# Antibody Fv designs against an MqsA family antitoxin

The target was a bacterial type II toxin-antitoxin system MqsA family antitoxin.

Target sequence: MKCVICKNGETHHGHVTVTVEREQLIVIIKDVPAEVCSNCGEYYLSEPIAKTVLTQGEEAVKKGIEVEIRRFAA

Starting Fv, numbered sequentially along each chain: VH: EVQLVESGGGLVQPDGSLRLSCAVSGYNIYGVGKVNWIRQAPGKGLEWVASVDFSGYPSYNPSVKGRITISRDDSKNTFYLQMNSLRAEDTAVYYCARSRHQLNESYLDVWGQGTLVTVSS VL: DIQLTQSPSSLSASVGDRVTITCRASQSIDSIYRNSLNWYQQKPGKAPKLLIYAISTLQSGVPSRFSGSGSGTDFTLTISSLQPEDFATYYCQQYYSLRNTFGQGTKVEIK

In silico complex, binder last:
């Protein structure tokens, strides 16, 4: 699709790193499926993917670990 | 294009309540990143009020915590700022602005035009 | 919380002048994953506009006469040759652990 932020690029399927931050915890989730703008690097998550990222982030929060790096799992 | 449009400002009595809206167009609220409320009193500088990330997790300036609540309505693609127990120092133009998804991308690159809140007795 | 103090609070300058604005943080801004010192321009009656992010990176569409630098507690915004459209108020901003702070602003006026 045409990028709605820079207005100059098109998005393509790709994978991005998404960070979920809470007051005492940072969760870094690698290889998240997204549409990525080739011009500005803006990325766009579908609603199902965003909800999965949220679920994984909240699972990590429950562990009480200060920093966690994990890969996206559908 | 992504646009943020604030509304809901107006004149309110001290100790009153008001709900501001930040309508997002051009994308869904899961993809817009973090939404931030920034206010500016007449003739003064910018002050951060509250933020909410794509998951709905809020953060607040300590100066407003307990009186202000940020929320969202996915069906309307809109974020809200509920303001209670309003005081004269809450008089300001309120902007909503987005930042990208986290950590090293906390800069505010898309701004609304602002909505004026006036608290007077 | 980290406080940001800008200097000067205001200045008068002529078209073509080199202008430098400083932003001083009350404590060192951590660079590992939260080093986020940004600069904004605001004209009267308008929303702020992002100029520079991550200390020195120009936002798309911002003229190259704007530059940012700094580390630790001391940061600067420089306008190498002031233009008529640059008369505005400038703000620095930082992010750390879910909280944002702005400097008090620097007003740049025509002499």

All structures and outcomes described here were computed, and none was tested in the laboratory.

## CDR-H1, CDR-H2 and neighbouring loops

Design 1 combined heavy-chain G31->W and Y57->Q. G31 had grazed target E42 and Y43, while Y57 had rested against target R22. Predicted binding was about the same, so the starting design remained the incumbent. W31 only brushed target E42 and L45, Q57 kept the R22 contact and added a hydrogen bond, and heavy-chain Y30 lost target A50. The bulky indole apparently found little to grip.

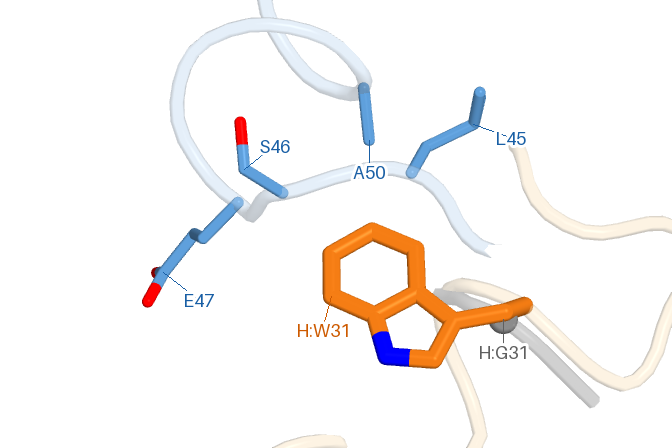
Heavy-chain G31->W near target L45, S46, E47 and A50, with the old side chain gray, the new one orange and target residues blue. The close-ups each come from a single predicted structure, whose polar contacts are dashed; the text goes by what most predictions agree on, which may be fewer bonds.

Design 2 paired heavy-chain D53->N with light-chain L98->F. D53 had formed a salt bridge with target R22, and L98 had lain along target E21, R22 and E23. The predicted effect was negative. The complex could not be modelled reliably, but either losing the charge opposite R22 or crowding that segment with a ring might have been responsible.

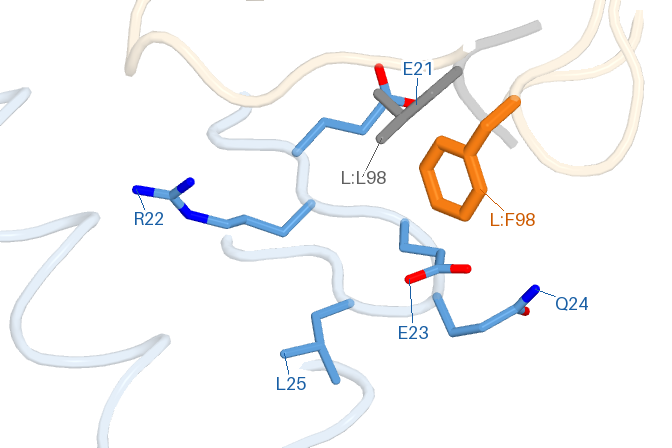
Light-chain L98->F beside target E21, R22 and E23.

Design 3 carried heavy-chain Y30->E and S55->D. Y30 had contacted E47 and A50 on the target helix, while S55 had hydrogen-bonded to target R22 and touched L54. This was a poorer predicted binder, with no dependable placement on the target. Plausibly, E30 was repelled by target E47, or D55 was ill suited to nonpolar L54.

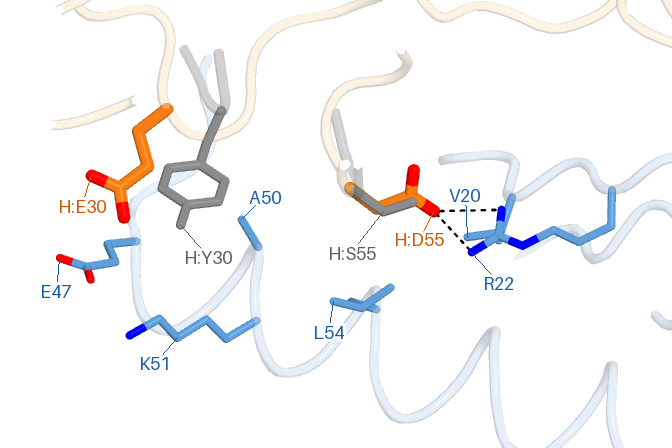
Heavy-chain S55->D and Y30->E with target R22, E47, A50 and L54.

Design 4 made heavy-chain Y30->R, S55->N and L103->H. Y30 and S55 had the contacts just described, and L103 had leaned on target T19 and I26. The predicted effect was negative, and the binding geometry was uncertain. All three mutations put more polar groups beside partly nonpolar surfaces, a possible cost that could not be assigned to any one of them.

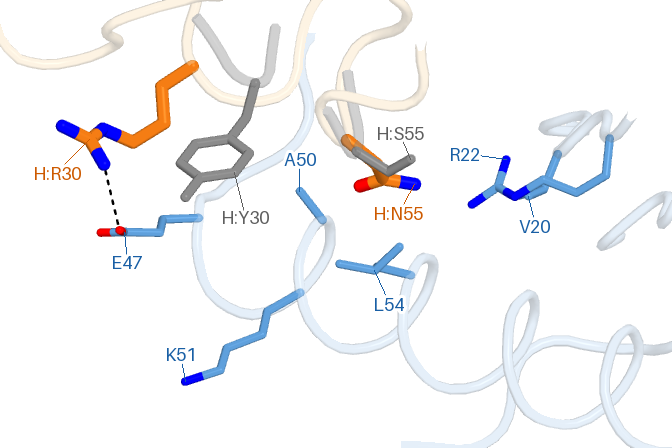
Heavy-chain S55->N and Y30->R with target R22, E47, A50 and L54.

Design 5 changed only heavy-chain N28->V, where the asparagine had no persistent partner on the target. The predicted effect was neutral, and the incumbent stood. V28 also stayed clear, suggesting that this side chain mattered little. The salt bridge from heavy-chain E1 to target K7 disappeared without evident cost, as did contacts from heavy-chain Y30 to target A50 and F54 to target V18.

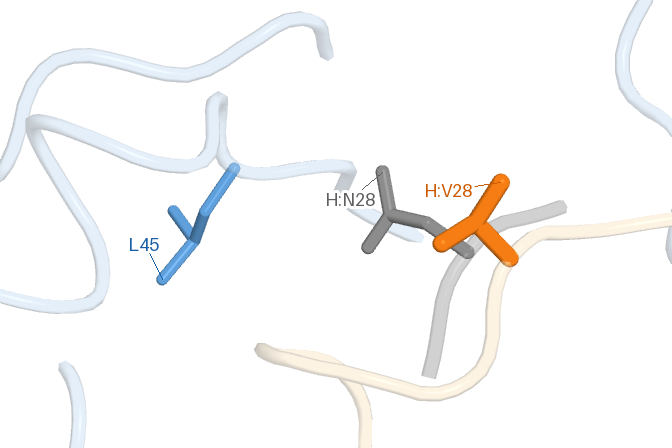
Heavy-chain N28->V with target L45.

Design 6 joined heavy-chain G31->F to H101->I. G31 had skimmed target E42 and Y43, and H101 had sat against Y43. Predicted binding hardly moved, and neither mutation was kept. F31 met target Y44 and heavy-chain V32 reached target Y43 and L45, but I101 only grazed Y43. Heavy-chain F54 and L103 also lost target V18 and T19, respectively, so gains and losses may have cancelled.

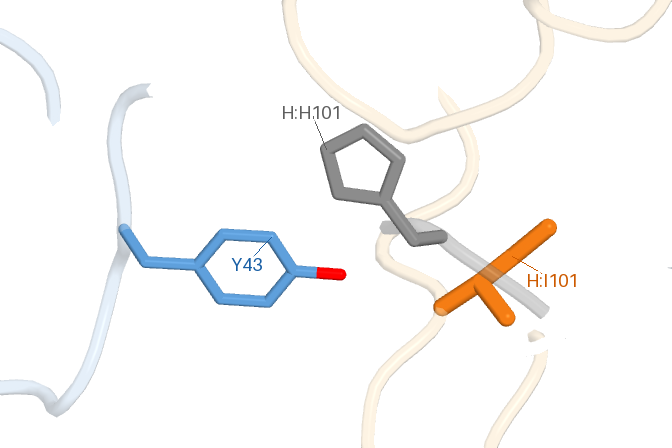
Heavy-chain H101->I beside target Y43.

Design 7 introduced heavy-chain G31->N and S55->T with light-chain S31->D. G31 had been marginal at the interface, S55 had engaged target R22 and L54, and S31 had no regular target contact. The result was a better predicted binder and became the incumbent. N31 lay against target Y44 and hydrogen-bonded to the L45 backbone, a bond neither aromatic replacement had made. T55 kept serine's interactions and also reached target V20, presumably through its added methyl, although heavy-chain F54 lost V20. Light-chain D31 stayed unengaged, so the heavy-chain mutations were the likelier contributors.

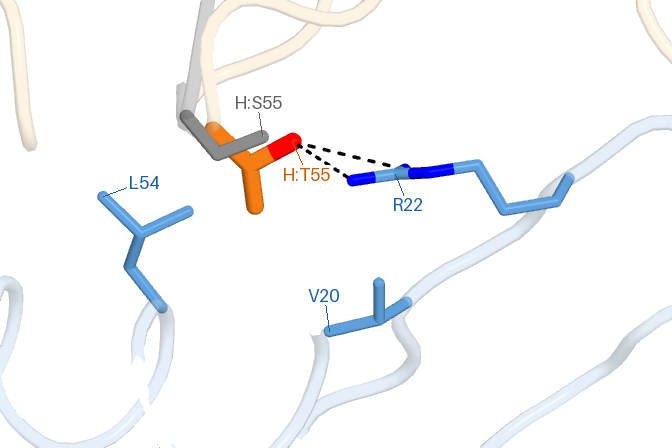
Heavy-chain S55->T among target V20, R22 and L54.

Design 8 combined heavy-chain Y30->F and D109->K. Y30 had faced target E47 and A50, whereas D109 had made no lasting contact. The predicted effect was positive, and both mutations entered the incumbent. F30 settled against target L45 and A50, and K109 reached target I5. Heavy-chain F54 regained target V20, and H101 met target V18. Added nonpolar contact may have helped, as may a positive charge facing an acidic target, but the two mutations were not tested apart.

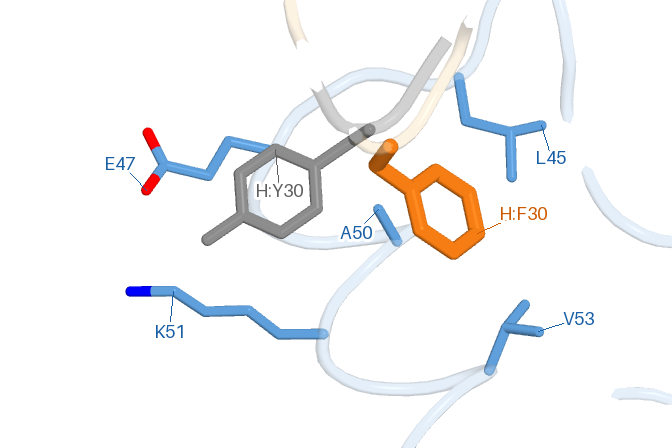
Heavy-chain Y30->F with target L45, E47 and A50.

## CDR-H3 and CDR-L3 along the target strands

Design 9 carried heavy-chain R100->N and L103->T. R100 had hydrogen-bonded to the target G41 backbone and lain against E42 and Y43. L103 had touched target T19 and made a backbone hydrogen bond to it. This design was a poorer predicted binder. N100 merely brushed E42, T103 disengaged, and light-chain I32 and Y33 lost target I26 and E21, respectively. The shorter side chains probably could not span the same gaps.

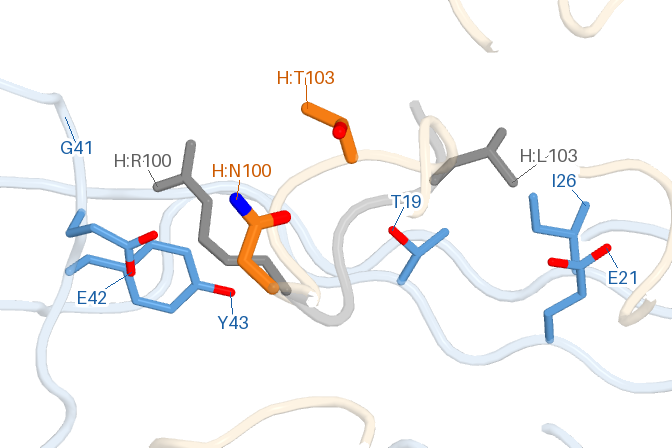
Heavy-chain R100->N and L103->T with target T19, G41, E42 and Y43.

Design 10 made light-chain S97->I and L98->G. S97 had grazed target E23, and L98 had covered target E21 through E23. The predicted effect was negative. I97 pressed against E23 and heavy-chain Y57 gained a hydrogen bond to it, but G98 retained only a faint contact with E21. The new interactions apparently did not make up for the missing leucine surface.

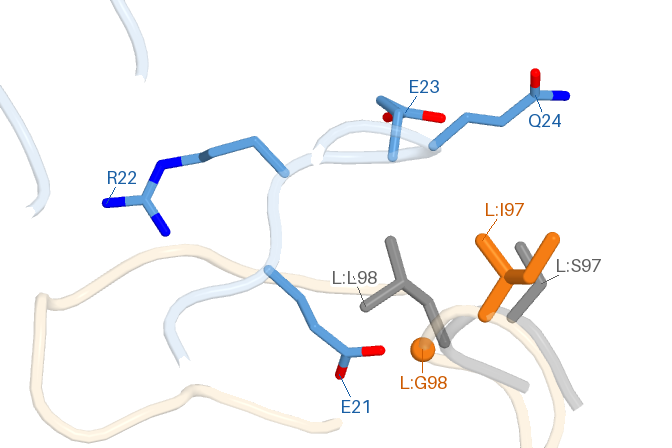
Light-chain L98->G and S97->I beside target E21, R22 and E23.

Design 11 combined heavy-chain R98->S with light-chain S97->T and L98->F. R98 had formed a salt bridge with target E42, while S97 had skimmed target E23 and L98 had spanned E21 through E23. The predicted effect was strongly negative, and no reliable complex emerged. Loss of the salt bridge was one plausible cause. Light-chain F98, shared with design 2, was another.

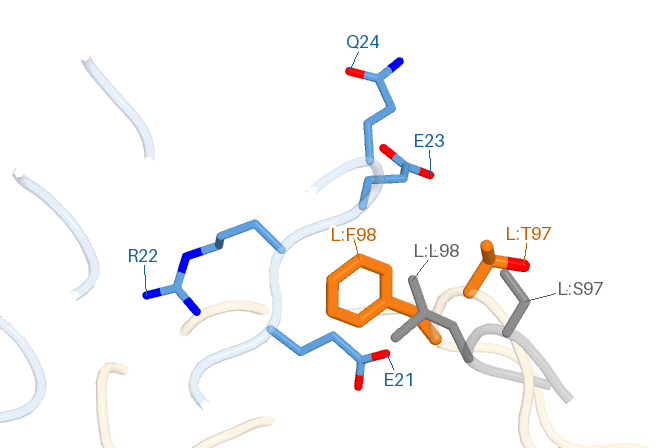
Light-chain L98->F and S97->T beside target E21, R22 and E23.

Design 12 carried heavy-chain T55->Y, R100->Y and L103->H. T55 had engaged target R22 and L54, R100 had lain along target G41 through Y43, and L103 had contacted target T19. It was a much poorer predicted binder, whose position on the target was uncertain. Tyrosine may have been too large at 55, but R100 lost its charge and L103 its aliphatic side chain at the same time.

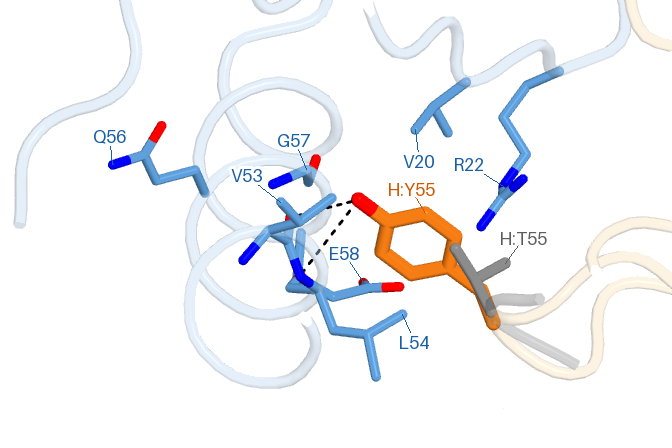
Heavy-chain T55->Y with target V20, R22, V53 and L54.

## CDR-H1 and CDR-H3 around target E42 to K51

Design 13 made the single mutation heavy-chain Y27->L, replacing a ring that had touched target V4 and Y44. The predicted effect was positive, and this became the incumbent. L27 kept Y44 but no longer reached V4. The gain belonged to this mutation, yet the contacts did not explain it. A smaller side chain may simply have let the loop sit more comfortably.

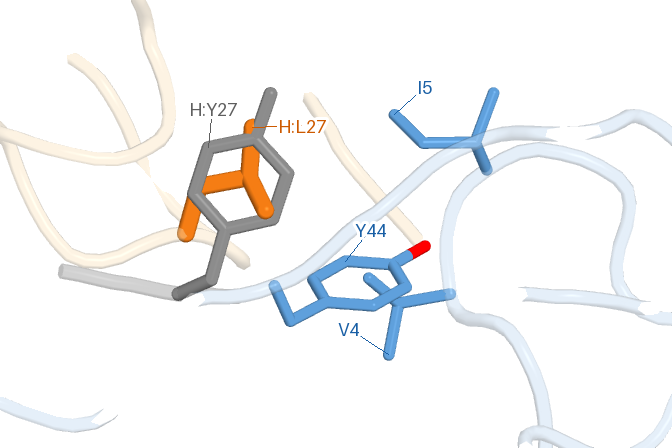
Heavy-chain Y27->L with target V4, I5 and Y44.

Design 14 paired heavy-chain F30->M with R100->Y. In the incumbent, F30 covered target L45, A50 and V53, while R100 bonded to the target G41 backbone and formed a salt bridge with E42. A much poorer predicted binder resulted. M30 retained only A50, Y100 touched E42 without any charge pairing, and heavy-chain Q102 lost a hydrogen bond to the target T17 backbone. Both reduced helix coverage and lost polar bonds probably contributed.

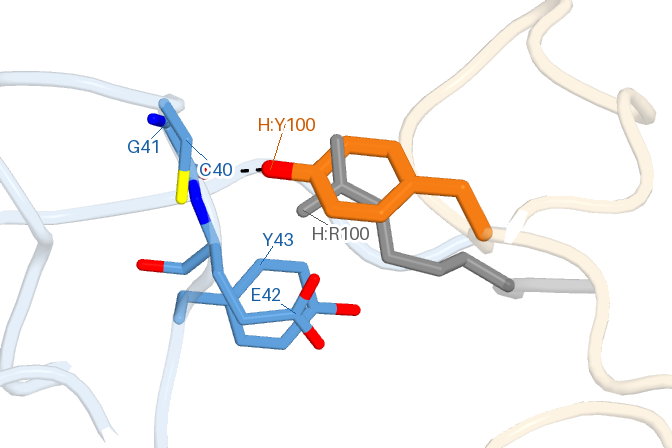
Heavy-chain R100->Y beside target G41, E42 and Y43.

Design 15 combined heavy-chain R100->W and light-chain Y95->V. R100 had engaged target G41 and E42, and Y95 had rested on target E21 and hydrogen-bonded to it. The predicted effect was strongly negative. W100 lay against target Y43, and V95 fell out of contact. Two target glutamates thus lost polar partners, which ring contact with Y43 seemingly could not offset.

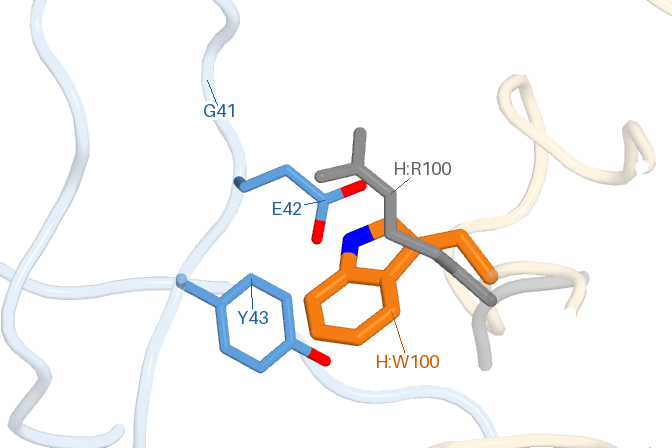
Heavy-chain R100->W beside target G41, E42 and Y43.

Design 16 introduced heavy-chain I29->K and F30->Y. I29 had no consistent target contact, and F30 had lain over target L45, A50 and V53. This was a far better predicted binder and replaced the incumbent. Y30 hydrogen-bonded to target E47 and contacted E47, A50 and K51, while K29 remained unengaged. Heavy-chain F54 gained target L54, L103 gained target I28, and R100 moved its hydrogen bond from the target G41 backbone to that of Y43. The hydroxyl's new bond offered one explanation. However, the starting tyrosine had not made that bond, so K29 or the earlier mutations may have repositioned the loop.

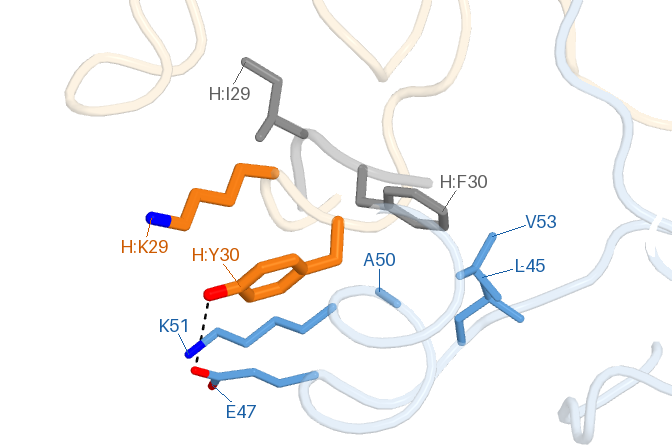
Heavy-chain F30->Y and I29->K with target L45, E47, A50 and K51.

Design 17 paired heavy-chain R100->F with light-chain S97->G. R100 had formed a salt bridge with target E42 and touched Y43, bonding to its backbone. S97 had by then acquired a hydrogen bond to the target E23 backbone. The predicted effect was negative. F100 only grazed E42 and Y43, and G97 only brushed target E21. Heavy-chain L103 lost target I28, and light-chain Y33 lost target V67. The loss of polar anchors in both loops was the likely cause.

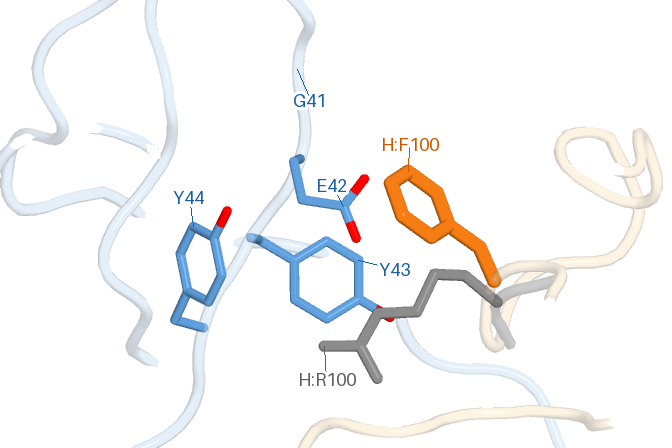
Heavy-chain R100->F beside target G41, E42, Y43 and Y44.

## The interface as a whole

Design 16 was the best overall, a far better predicted binder than the start, with a confidently modelled interface. It carried heavy-chain Y27->L, I29->K, G31->N, S55->T and D109->K plus light-chain S31->D, and had returned to tyrosine at heavy-chain 30.

Its sequence: VH: EVQLVESGGGLVQPDGSLRLSCAVSGLNKYNVGKVNWIRQAPGKGLEWVASVDFTGYPSYNPSVKGRITISRDDSKNTFYLQMNSLRAEDTAVYYCARSRHQLNESYLKVWGQGTLVTVSS VL: DIQLTQSPSSLSASVGDRVTITCRASQSIDDIYRNSLNWYQQKPGKAPKLLIYAISTLQSGVPSRFSGSGSGTDFTLTISSLQPEDFATYYCQQYYSLRNTFGQGTKVEIK

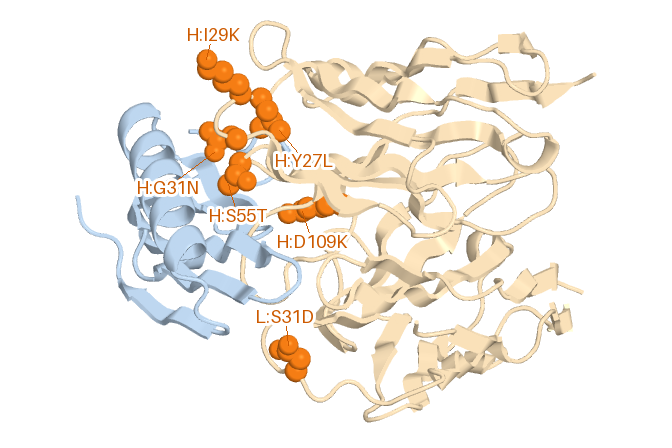
The whole final complex, with the target pale blue, the binder pale orange and side chains that differ from the start as orange spheres.

The predictions favored positive charge around target E42, supplied by heavy-chain R98, R100 and K109. Every design that replaced R100, whether with asparagine or an aromatic residue, was a poorer predicted binder, although each also carried other mutations.

At target E21 through E23, the favored arrangement combined complementary charges with close fit. Heavy-chain D53 and a small hydroxyl residue at 55 engaged R22. Light-chain R34 and Y95 bonded to E21, S97 bonded to the E23 backbone, and L98 lay along the segment.

On the target helix, the predictions favored an aromatic ring at heavy-chain 30, best as tyrosine alongside K29. Nearby, heavy-chain L27 and N31 suited target Y44, with N31 also bonding to the L45 backbone. Heavy-chain F54 covered the target's nonpolar V18, V20, V53 and L54, while heavy-chain L103 and light-chain Y33 met target I28.

With the caution that these changes were tested only in combination, the predictions argued against removing the charged partners of target E42 and R22, or replacing light-chain L98 with glycine or phenylalanine. They likewise disfavored charged residues at heavy-chain 30, anything bulkier or more polar than serine or threonine at heavy-chain 55, and polar replacements for heavy-chain L103.